Engineer: This site mixes exposed hydrophobic side chains with charged ones across strands and loops, so a binder must cover it without stranding charges away from water. The target is the beta-sandwich domain of the ATP synthase delta/epsilon chain from Eubacterium pyruvativorans.

Target sequence: MAQKVKLEIMTPRELLYRDEVDSVSVKTVSGSEGFMAGHTWALKLLPEQGGVTIRNGKNTRKARLRGGCLYVRDDIIILCDEAEWVS

Starting minibinder, 72 residues: ERRKRKKYVPVSFDDEDEIFEHLVRFFKKYNKFFGGLSEDEIEEKMEELFESEDPEDGIEALIKLMIKYFEN

Modelled complex:
Amino acid sequence: MAQKVKLEIMTPRELLYRDEVDSVSVKTVSGSEGFMAGHTWALKLLPEQGGVTIRNGKNTRKARLRGGCLYVRDDIIILCDEAEWVS
Amino acid sequence: ERRKRKKYVPVSFDDEDEIFEHLVRFFKKYNKFFGGLSEDEIEEKMEELFESEDPEDGIEALIKLMIKYFEN
Repeated sequence: MAQKVKLEIMTPRELLYRDEVDSVSVKTVSGSEGFMAGHTWALKLLPEQGGVTIRNGKNTRKARLRGGCLYVRDDIIILCDEAEWVS
Repeated sequence: ERRKRKKYVPVSFDDEDEIFEHLVRFFKKYNKFFGGLSEDEIEEKMEELFESEDPEDGIEALIKLMIKYFEN
């Protein structure tokens, strides 16, 4: 049984995503990083051409993220300049 | 009354100056309604948050305030 972690994705204009998920893979300026329940603290910069892959059960969703930062503590919080779901 | 304790130190930080700059820019863009705040006032608020005993707590508090402001 995998524990879930809350993920929030925001831009200055909107709350793009808020749910409990199994894991999150985020492209940061230093590479791709995976996060899940029980994670350590992290504060990472996001590149101009980045993205996030969200896994929740059998579902996988992806979004392009442009800029911003990723904050990981109890929750995973992405504050990005722009975000757009990939079809 | 069971309070969690905050003894953990972050494991991985990118450049703090770049992080601070991104947060200030994000706050300015998000806070279009705060068009009355000067750069000095924004910087002063950010410095106050970072003068706390745990700078990571200041960053978290700022992020949580921004989250609360995302209600329409």

Analyst: All structures here are modelled, and every binding verdict is a prediction drawn from them, not a measurement. Each trial makes substitutions in the running best binder and is judged against it.

Engineer: Are F13D, E18K, H22F and I67A likely to make the binder stickier?

Analyst: Yes, likely stickier, and all four carry forward. In helix 1, H22 touches target L45, whereas F22 spreads across target G68, C69, L79, C80 and D81. K18 stays against target L45, while positions 13 and 67 give up their packing. The phenyl ring may outweigh those losses, but no substitution is isolated.

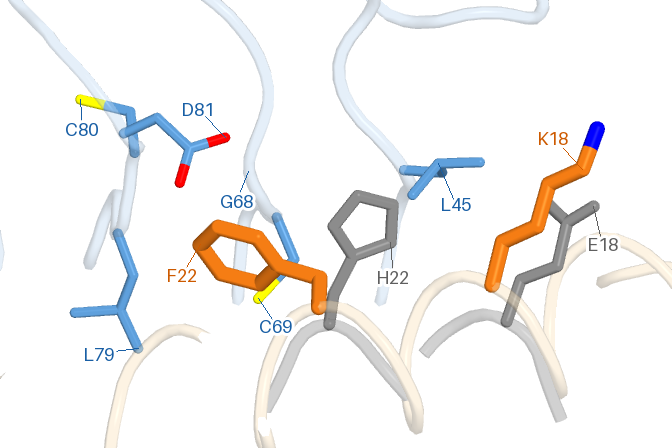
H22F and E18K near target L45, C69, L79 and D81, with old side chains gray, new ones orange and target residues blue. Only one of the repeated predictions is pictured each time, with dashes for its possible hydrogen bonds; the text goes by what most predictions agree on, which may be fewer bonds.

Engineer: Describe the binding consequence of P10E, F26L, E56F and I59Y.

Analyst: Decline, as predicted. The variant cannot be placed reliably, so its contacts are unknown. It may disturb F26's fit against target T11, P12 and L79, or I59's against target L43 and Y71.

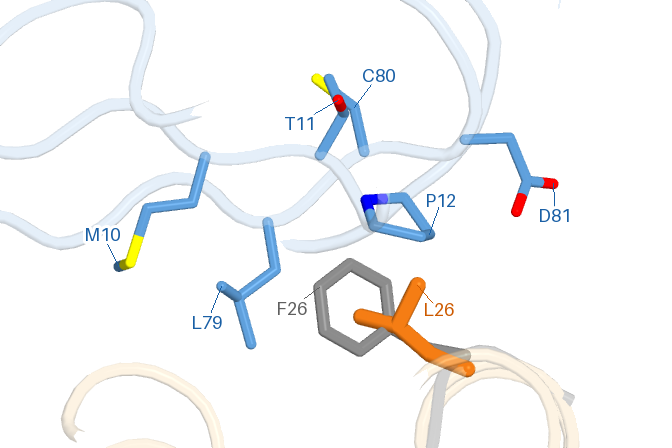
F26L beside target M10, T11, P12 and L79.

Engineer: Say what P10T and D15Q do to the interaction.

Analyst: Nothing notable; it is predicted to hold, and neither is kept. Loop position 10 loses a faint touch on target K44, and position 15 only grazes the target either way, so little seems at stake.

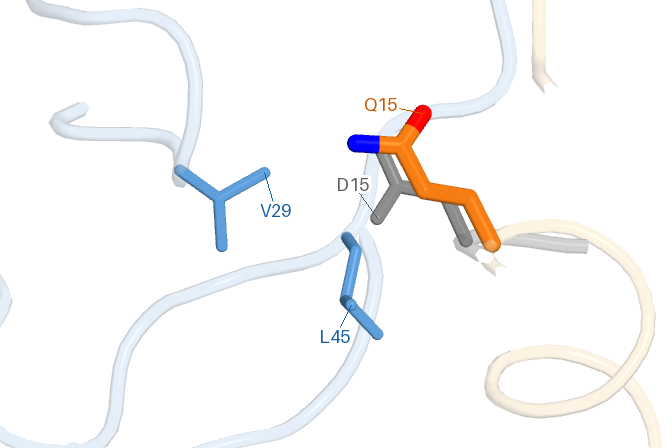
D15Q near target V29 and L45.

Engineer: Were the binder to carry I19V and E56W, how would it fare?

Analyst: Likely on par with the running best, which stays. The smaller V19 still reaches target L43 and L45. In helix 3, W56 trades a backbone hydrogen bond to target Y71 for packing against target L43 and Y71, perhaps an even exchange.

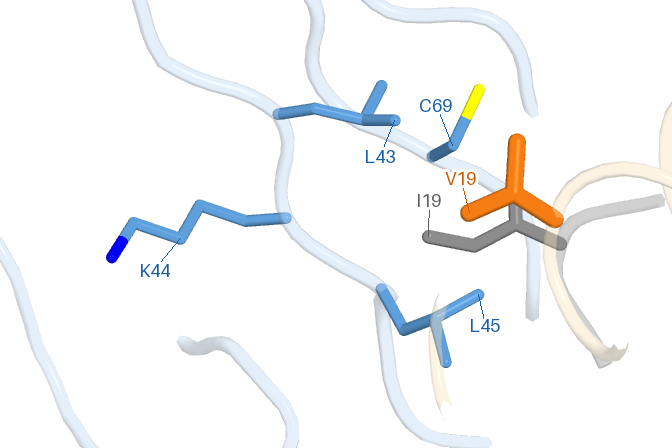
I19V beside target L43, K44, L45 and C69.

Engineer: Does the variant with Y30S and E71F bind more tightly than the running best?

Analyst: Yes, more tightly by prediction, and both carry forward. Y30 only brushes target P12, while the small S30 rests against it and hydrogen-bonds to its backbone. E71 skims target R18, while F71 lies against target M10, E14 and L15, plausibly burying nonpolar surface. Either substitution could be responsible.

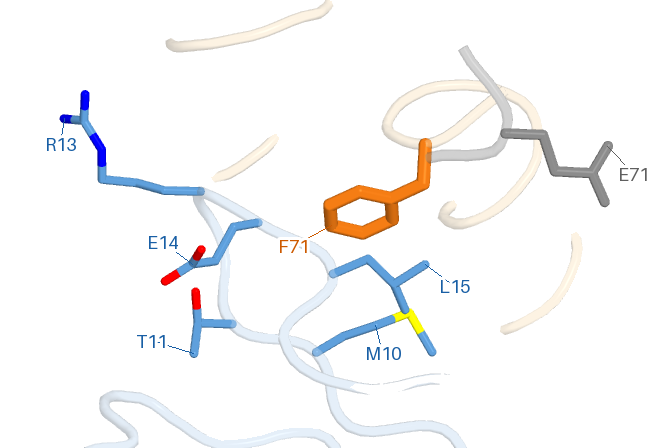
E71F near target M10, E14 and L15, with the old binder laid onto the new pose.

Engineer: Would you expect Y8F, L23F, F26H and K29E to help the binder engage?

Analyst: No, they should hinder engagement. F26 covers target M10, T11, P12 and L79, but the more polar H26 keeps only the proline. Reversing K29's charge removes its salt bridge to target D81. Position 8 leaves target W41, while position 23 retains target C69. Several losses could contribute.

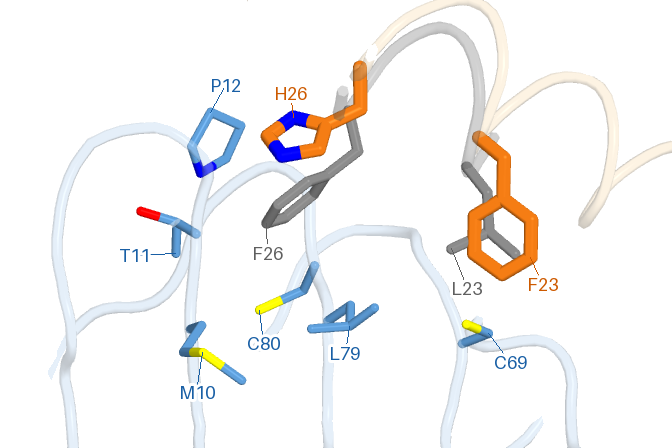
F26H and L23F near target M10, P12, C69 and L79.

Engineer: Are F22H and I59V likely to make it stickier?

Analyst: No, likely less sticky. H22 hydrogen-bonds to target D81 but loses target C69 and C80, and binder K29's salt bridge disappears. The new bond may not repay that cost, though the shorter V59, still touching target L43, could also matter.

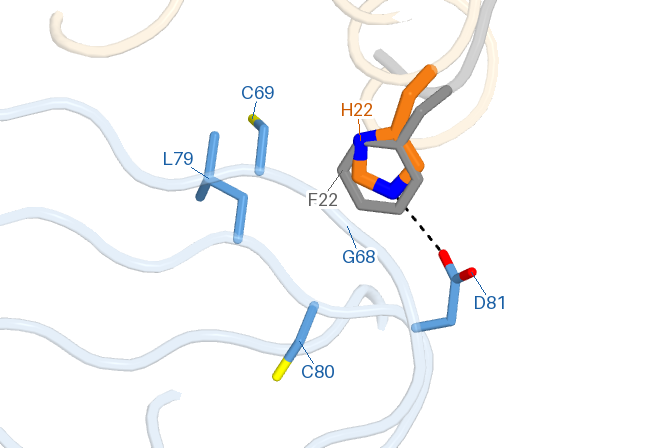
F22H beside target G68, C69, L79, C80 and D81.

Engineer: Give a verdict on the binding consequence of S30L and D57E.

Analyst: Decline is the prediction. L30 still meets target P12 but has no hydroxyl for the hydrogen bond, a plausible cost. Neither acid at 57 makes a lasting contact, and binder I59 slips off target L43.

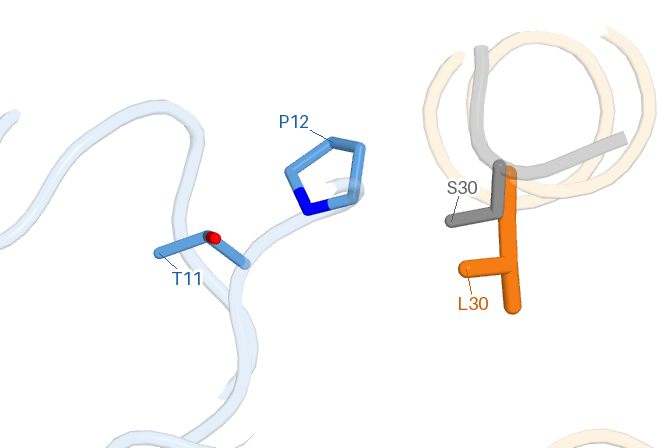
S30L next to target T11 and P12.

Engineer: What do F22Q and F26V do to the interaction?

Analyst: They are predicted to loosen it greatly, leaving no dependable pose. Together the original rings span the target from P12 to C69 and D81. A polar amide and a short branched chain presumably cannot cover that surface.

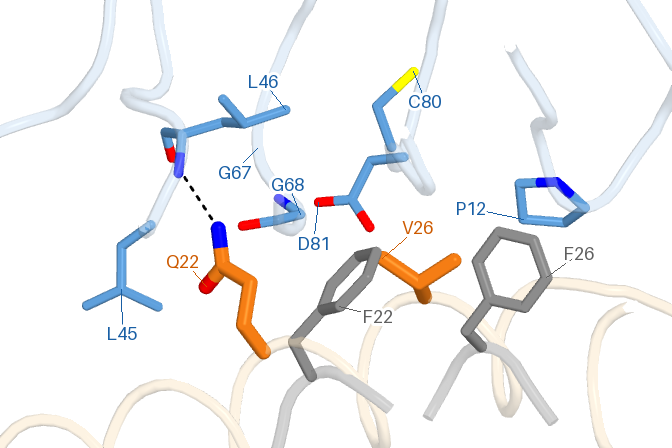
F22Q and F26V near target P12, L45, G68 and D81.

Engineer: With Y8K, S30T, F33Y and E60Y, how would the binder fare?

Analyst: Likely level with the running best, so none is adopted. Y60 keeps target Y71 and swaps a salt bridge with target R73 for contact with target I77 and a hydrogen bond to target D75. That may offset the hydrogen bond lost at 30 and the packing lost at 8 and 33.

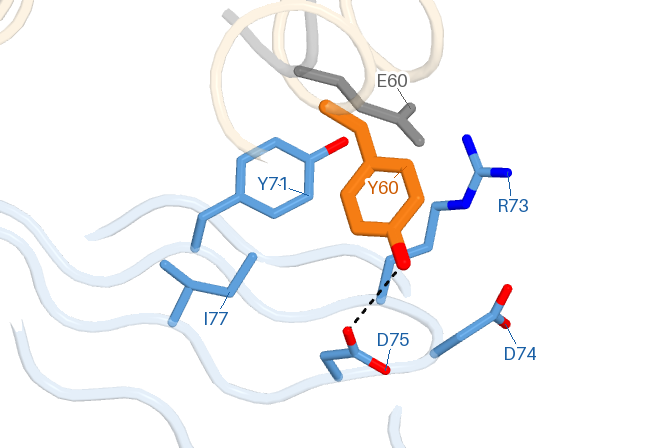
E60Y among target Y71, R73, D75 and I77.

Engineer: Do I59E and I63V make it bind more tightly?

Analyst: No, less tightly in the model, and the pose shifts. Position 59 leaves target L43 for target Y71 and R73, bringing its new negative charge near target D74 and D75. I63 contacts target Y71, I77 and L79, whereas V63 scarcely reaches the isoleucine. Repulsion and thinner packing are both plausible causes.

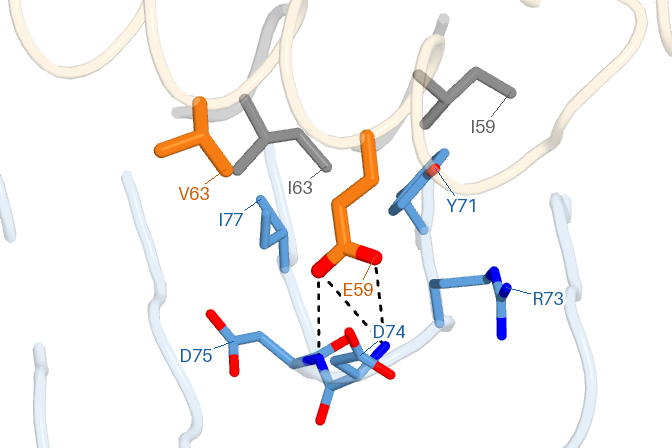
I59E and I63V near target Y71, R73, D74, D75 and I77, with the old binder laid onto the new pose.

Engineer: Would you expect E56I and M66I to help?

Analyst: Yes, they are expected to help greatly, and both carry forward. E56 now lies against target W41, and I56 keeps that contact without a charge. M66 only grazes target L79, while I66 settles against it. Better hydrophobic matching along helix 3 is a reasonable inference, though such modest contact changes do not fully explain the gain's size.

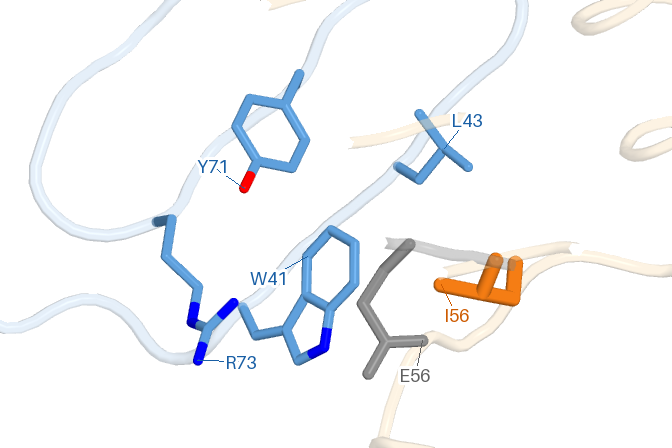
E56I near target W41, L43, Y71 and R73.

Engineer: Are F22N, F26K, S30Y and I66L likely to make it stickier?

Analyst: No, likely far less sticky, with no trustworthy pose. Both central rings, the serine bonded to target P12 and the isoleucine against target L79 go at once, so their effects cannot be separated.

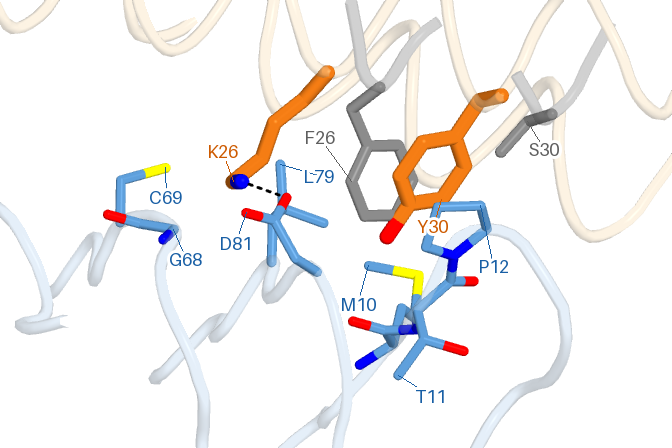
F26K and S30Y near target M10, T11, P12 and L79.

Engineer: What is the binding consequence of Y8P and P10T?

Analyst: None, by prediction, and the running best stays. P8 leans on target W41, which Y8 only skims, and position 10 hardly meets target K44 either way. These loop positions seem tolerant.

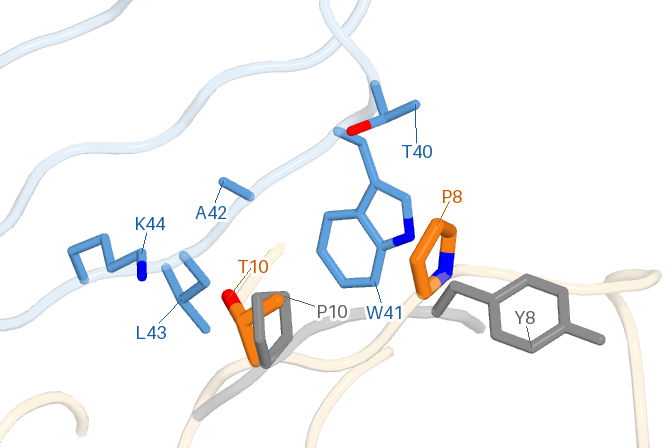
Y8P and P10T beside target W41, L43 and K44.

Engineer: Say what F26I, F33S, E60V and F71W do to the interaction.

Analyst: They loosen it greatly in the prediction. I26 keeps only target P12, S33 loses target P12 and R13, and V60 forfeits the hydrogen bond to target Y71 and the salt bridge to target R73. W71 adds target R13 and a hydrogen bond to target T11's backbone, apparently too little to compensate.

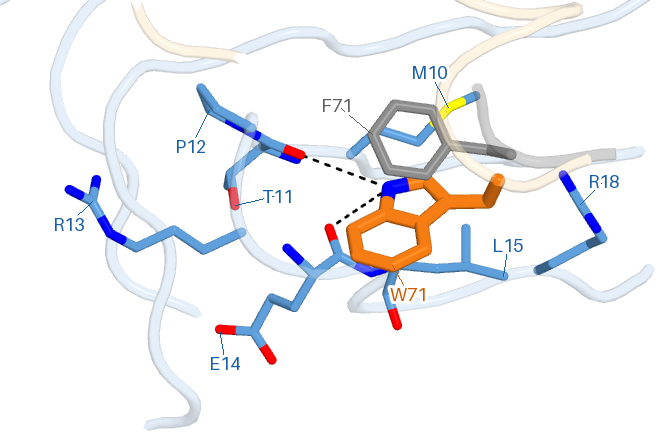
F71W among target M10, T11, R13, E14 and L15.

Engineer: Were the binder to carry P10T and I59L, how would it fare?

Analyst: Likely far worse than the running best. T10 stays marginal and L59 still meets target L43, but binder L23 loses target C69, S30 loses its hydrogen bond, and F33 leaves target P12. P10T appears in two neutral trials, so I suspect leucine's different branching unsettles the fit, though its own contact does not explain the drop.

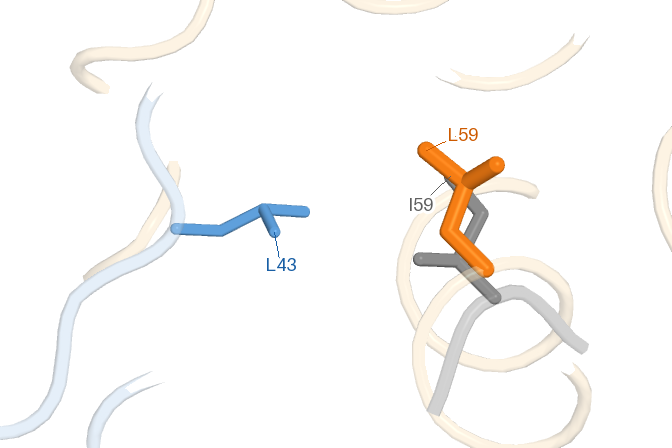
I59L beside target L43.

Engineer: Which design is best overall?

Analyst: The one from trial 12, carrying F13D, E18K, H22F, Y30S, E56I, M66I, I67A and E71F. It is predicted to bind far better than the start, with a confidently modelled interface.

Final sequence: ERRKRKKYVPVSDDDEDKIFEFLVRFFKKSNKFFGGLSEDEIEEKMEELFESEDPIDGIEALIKLIAKYFFN

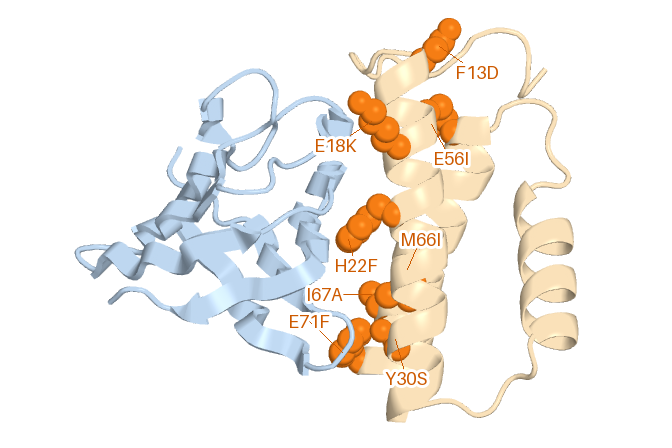
The whole final complex, with the target pale blue, the binder pale orange and side chains that differ from the start as orange spheres.

Engineer: What does this target want from a binder?

Analyst: Substitutions come in groups, so individual roles are inferred. On helix 1, the predictions favor phenylalanines at 22 and 26 over target C69, L79 and P12, a small hydrogen-bond donor at 30, and lysine at 29 facing target D81. On helix 3, they favor isoleucines at 56, 59, 63 and 66 along target W41, L43, I77 and L79, plus an aromatic ring at 71 against target M10 and L15. Position 60 appears to suit a side chain that both packs and makes polar bonds, such as glutamate or tyrosine.

They disfavor smaller or polar replacements at 22 and 26, negative charge near target D74 and D75, and even conservative changes at 59.